The binder covers a surface of thioredoxin-dependent peroxiredoxin made of several helices and the loops beside them, where exposed aromatic and aliphatic side chains lie among arginines and histidines. It is a largely helical minibinder of 89 residues. All structures and binding effects here are computed predictions, and they may be mistaken.

Target sequence: MAHLQDQLDLITENTRNLVQPERLAISDRAVEELFTTGIEQHILPVGAKAPEFELPDATGRTVRSQDLLALGPLVINFFRGRWCPYCVTELEAWRDLYPVVREQGGLVVAISPQTQRQSDFTAGHHKLPFPLLTDFECQLASQFGLMYSVPDYQRNYYRSILVNIPFVNGEESWRLPLPATYVVGQDGTVVFAEAYADFRVRPEPEEVLAPLLARQR

Starting binder, the first lead: NEEDEIDFKLTKIAFDAEDEVLKKLDPEKFKKMSKKEKKKAIKKMFKQMVKLTKKEIGNDKKLKKLFDDVLKNRPELMLRFAKQVQKAN

## Position 80

What happens when R80L replaces an arginine in the binder's fifth helix with leucine? The variant is a better predicted binder and becomes the current lead. R80 lay against the target's W83, whereas L80 rests on the target's P85. A compact nonpolar side chain probably suits this spot, and removing a positive charge near the target's R82 may also help.

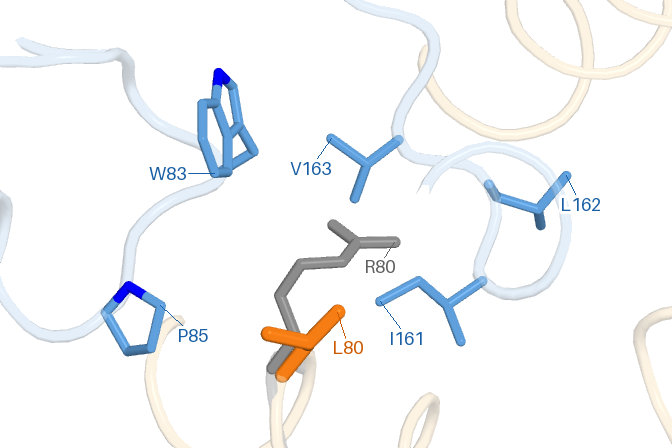
R80L, with the old side chain in gray, the new one in orange and target residues, including W83 and P85, in blue. Dashes in these pictures mark polar contacts in a single prediction; the text follows the consensus of the predictions, so the two can differ.

## Positions 22 and 88

Can the binder spare some bulk through L22V+A88G, in its first helix and its tail? This pair makes a poorer predicted binder. L22 reached both F121 and H125 of the target, but valine reaches only H125. Glycine gives up alanine's contact with H125 and only grazes the target's E92. Either loss could be responsible.

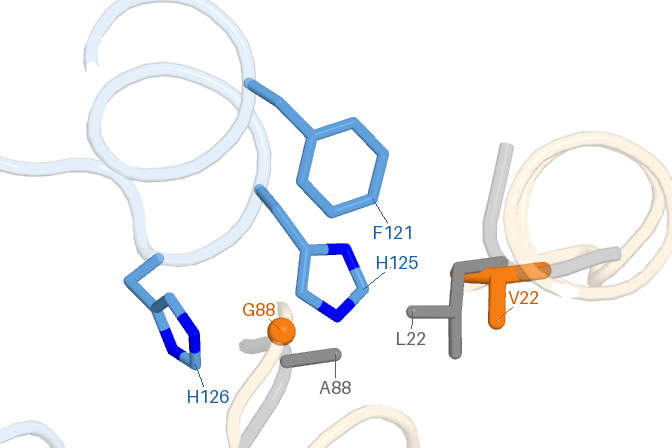
L22V+A88G beside the target's F121, H125 and H126.

## Leucine at 8

Does the first helix need the aromatic ring that F8L removes? Predicted binding is about the same, and the lead stays. Leucine keeps phenylalanine's contact with the target's F167 and adds P166, so the ring appears dispensable.

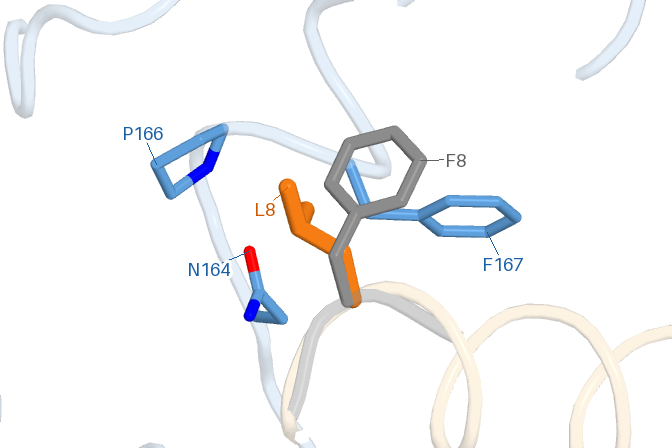
F8L near the target's N164, P166 and F167.

## Lysine at 76

How does a charge reversal, E76K, fare in the fifth helix? It gives a far poorer predicted binder. E76 formed a salt bridge with the target's R23 and a hydrogen bond with its Y157. Lysine loses both and brings a positive charge toward the arginine. A new hydrogen bond to the target's T15 apparently cannot compensate.

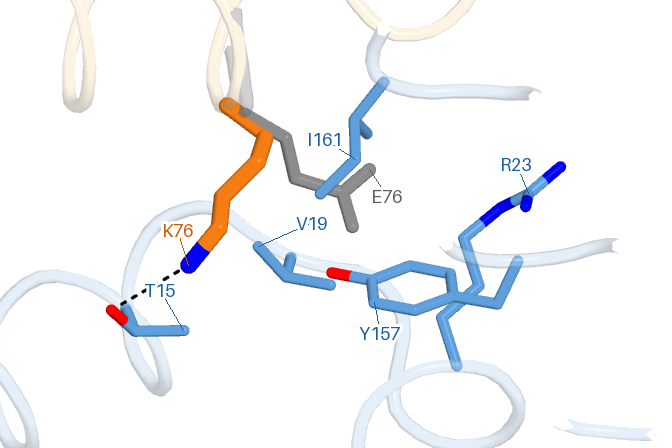
E76K among the target's T15, V19, R23, Y157 and I161.

## Glutamine at 22

What if L22Q puts a polar side chain in place of leucine? The variant is a much poorer predicted binder. Glutamine hydrogen-bonds to the target's H125 but leaves its F121, and the binder's K23 loses F121 too. Valine also failed to reach that ring, which suggests that covering it with a nonpolar group matters.

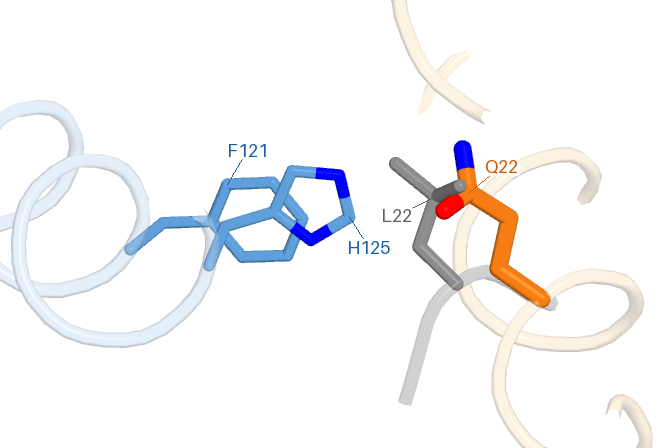
L22Q beside the target's F121 and H125.

## Methionine at 8

Does the flexible side chain of F8M make a difference? The predicted binder is neither better nor poorer, so the mutation is left behind. Like leucine, methionine touches the target's P166 as well as F167, and again the extra contact brings no evident benefit.

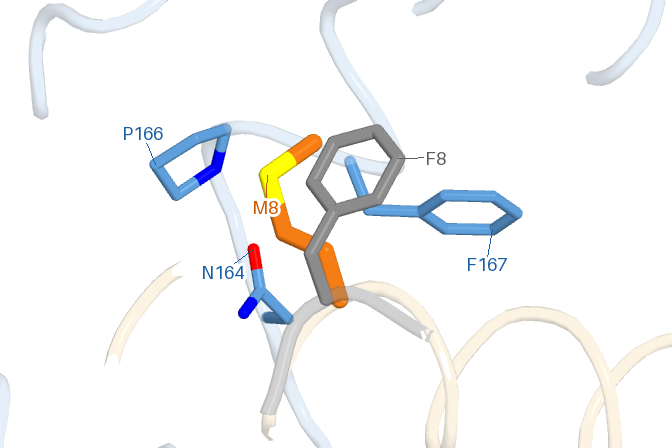
F8M near the target's N164, P166 and F167.

## Positions 15 and 84

What comes of F15W+Q84H, which enlarges a ring in the first helix and adds one in the fifth? Predicted binding holds level, and the lead is unchanged. Tryptophan keeps F15's contacts with the target's R82, F167 and V168, adds W83 and Q118, and hydrogen-bonds to the backbone of L162. Histidine keeps Q84's bonds to the target's R82 and H125 but drops the one to H126. The two effects may cancel, or both may be small.

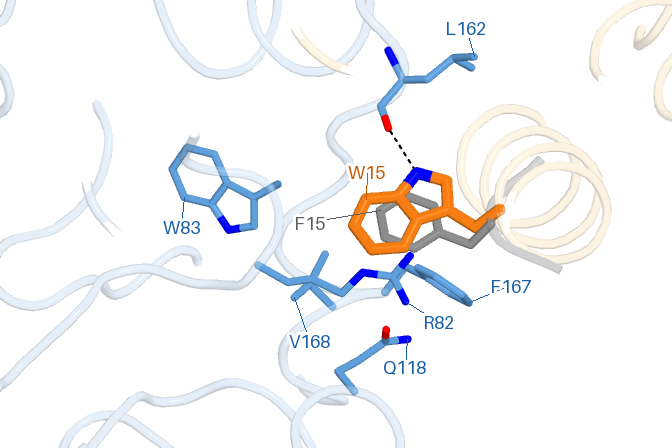
F15W among the target's R82, W83, Q118, L162, F167 and V168.

## Valine at 15

What about shrinking the same residue with F15V? The variant is about as good a predicted binder as the current lead, which stays. Valine touches only the target's F167, letting go of R82 and V168. The phenylalanine's broad contact therefore seems to contribute little overall.

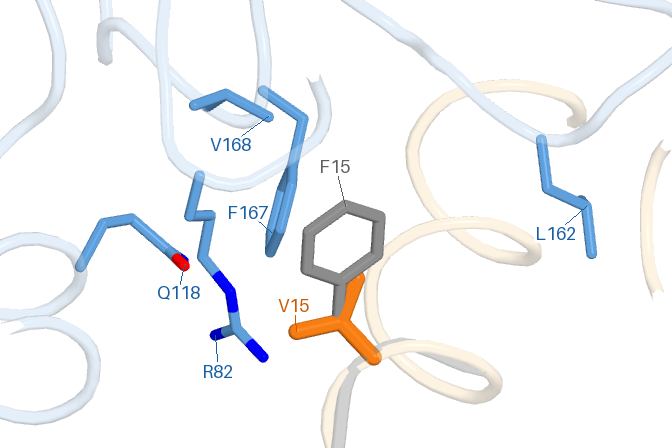
F15V with the target's R82, Q118, L162, F167 and V168.

## Glutamine at 15

And if F15Q makes this position polar? The result is a better predicted binder, which takes over as the current lead and retains R80L. Glutamine gives up the target's F167 and V168 in this model, stays against R82 and gains a hydrogen bond to Q118. A neutral amide plausibly suits these polar neighbours better than a hydrocarbon does.

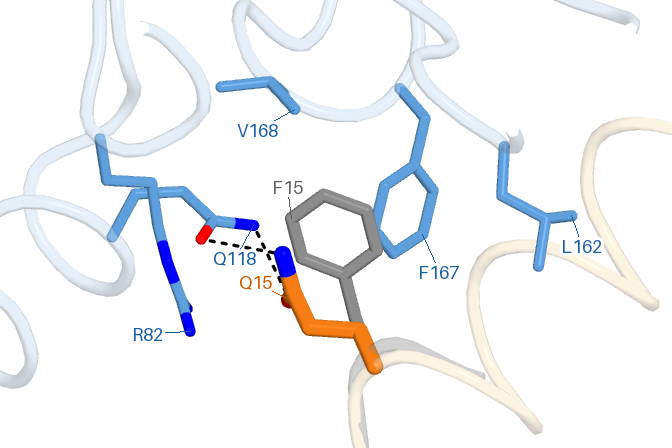
F15Q with the target's R82, Q118, L162, F167 and V168.

## Aspartate at 15

How does the new lead respond to a negative charge from Q15D? It becomes a far poorer predicted binder. Aspartate forms salt bridges with the target's R82 and R117 and touches F167, but loses the bond to Q118. That loss alone is an unlikely explanation, since phenylalanine and valine lacked the bond too. Partly burying a charge near the binder's own E18 and D19 may cost more than the salt bridges return.

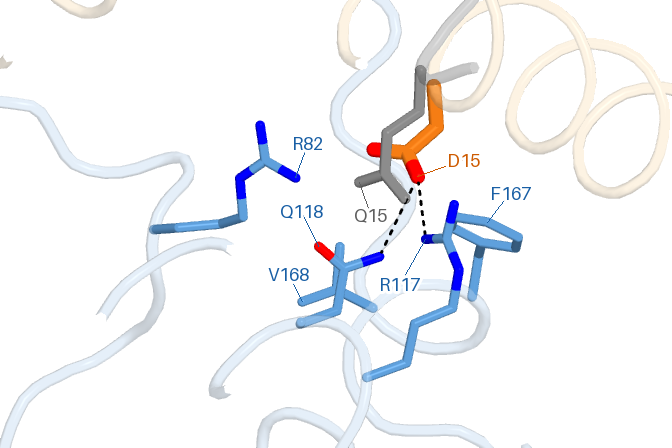
Q15D among the target's R82, R117, Q118, F167 and V168.

## Position 70

Does one more carbon in the fourth helix, from V70I, matter? Predicted binding is essentially unchanged, and the lead stands. Isoleucine keeps valine's contact with the target's L162 and also reaches S160. Either branched side chain seems adequate against this leucine.

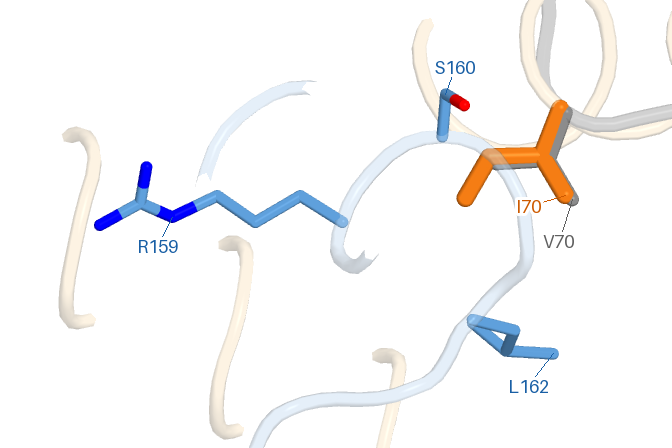
V70I beside the target's R159, S160 and L162.

## Tryptophan at 76

What happens when E76W exchanges the acid for a large ring? This variant is a much poorer predicted binder. Tryptophan lies against the target's T15, V19 and I161 but loses the salt bridge to R23 and the hydrogen bond to Y157. Nonpolar bulk appears to be no substitute for those polar links.

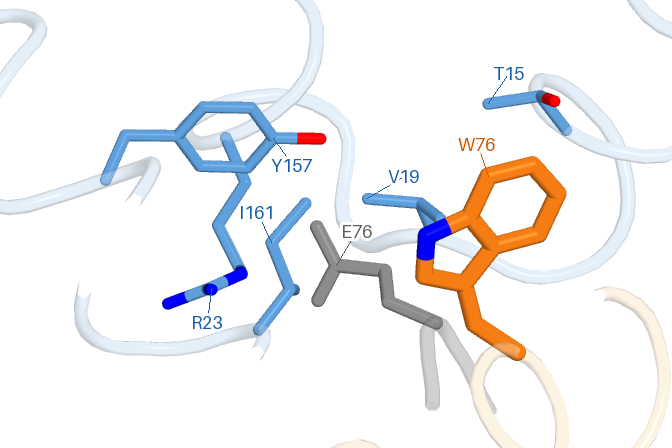
E76W among the target's T15, V19, R23, Y157 and I161.

## Lysine at 8

How does the first helix take a positive charge from F8K? The variant is a comparable predicted binder and is not carried forward. Lysine leaves the target's F167 and forms a salt bridge with its E172. With four different side chains faring alike, this position looks permissive.

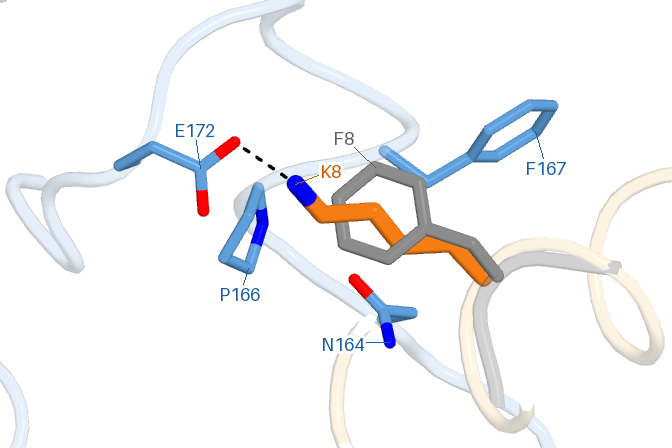
F8K with the target's N164, P166, F167 and E172.

## Positions 15 and 77

What does Q15M+L77N do, making one helix less polar and another more so? The combination is a far poorer predicted binder. Methionine lies against the target's R82, F167 and V168, much as phenylalanine did, and loses the bond to Q118. At binder position 77, leucine sat against the target's I161, which asparagine scarcely reaches. Both changes could contribute, and neither is tested alone.

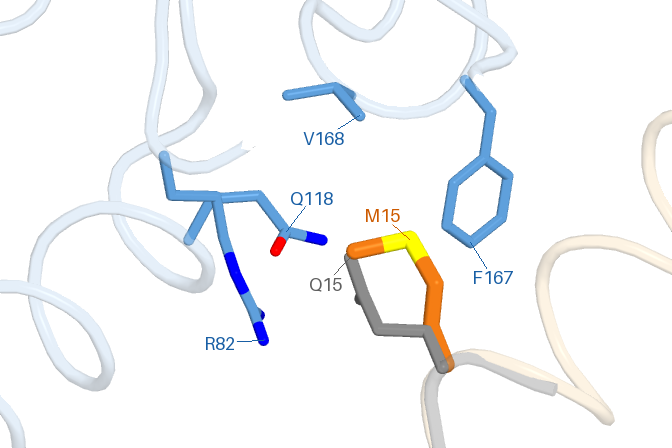
Q15M among the target's R82, Q118, F167 and V168.

## Alanine at 76

What if E76A trims the glutamate to a methyl group? The outcome is a poorer predicted binder, though the drop is smaller than with lysine or tryptophan. Alanine loses the salt bridge to the target's R23 and only brushes V19, Y157 and I161. All three replacements remove the links to R23 and Y157, the likely shared cost. Positive charge or bulk may add a further penalty.

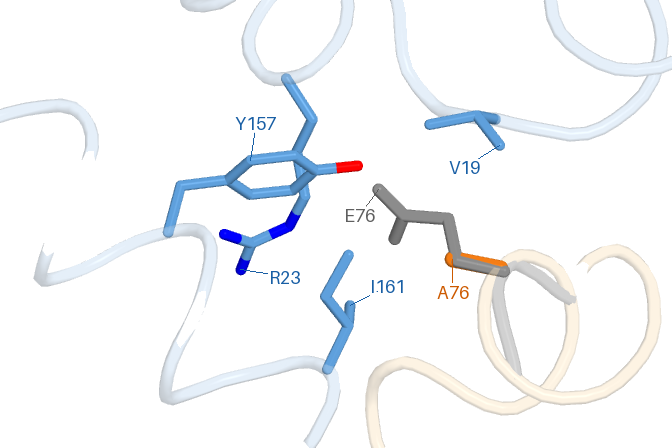
E76A among the target's V19, R23, Y157 and I161.

## Positions 7 and 87

What follows when D7N+K87V removes a charge near each end of the binder? The variant is a better predicted binder and becomes the current lead. D7 formed a salt bridge with the target's R159, while N7 rests on that residue and hydrogen-bonds to its backbone and to N164. The binder's K87 hydrogen-bonded to the target's Q7 and touched E92. Valine gives up that bond, keeps E92 and adds H125 and H126. Elsewhere, the binder's F67 meets the target's L162. The gain cannot be assigned to either mutation alone.

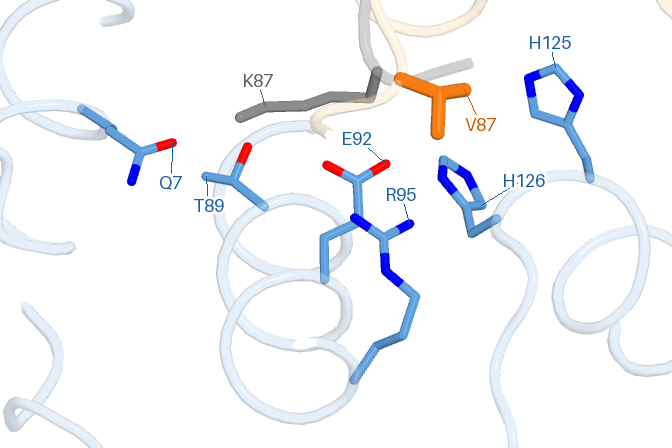
K87V with the target's Q7, T89, E92, R95, H125 and H126.

## What the predictions favor

The best design overall carries D7N+F15Q+R80L+K87V. It is a far better predicted binder than the start, and its interface is modelled with confidence.

Final binder: NEEDEINFKLTKIAQDAEDEVLKKLDPEKFKKMSKKEKKKAIKKMFKQMVKLTKKEIGNDKKLKKLFDDVLKNRPELMLLFAKQVQVAN

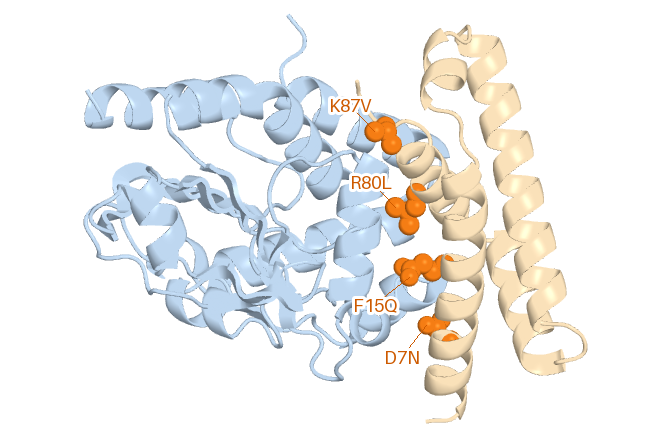
The final complex, with the target in pale blue, the binder in pale orange and the side chains that differ from the start as orange spheres.

The predictions favor glutamate at binder position 76, pairing with the target's R23 and Y157, and leucine at 22, spanning the target's F121 and H125. They also favor leucine at 80 against the target's P85, and a neutral glutamine at 15 that can bond to the target's Q118. Asparagine at 7 and valine at 87 are supported as a pair.

In the final model, the binder's L10, F67, V70 and L77 surround the target's L162, and the binder's D19 and K83 form salt bridges with the target's R82 and E92, respectively. Most of these residues were never varied, so their importance is uncertain. Binder position 8 tolerates varied side chains, and 70 accepts valine or isoleucine.

The predictions argue against replacing the binder's E76, making 22 polar or placing aspartate at 15, and against the pairs L22V+A88G and Q15M+L77N. On this surface, an added salt bridge or a wider contact does not by itself improve predicted binding.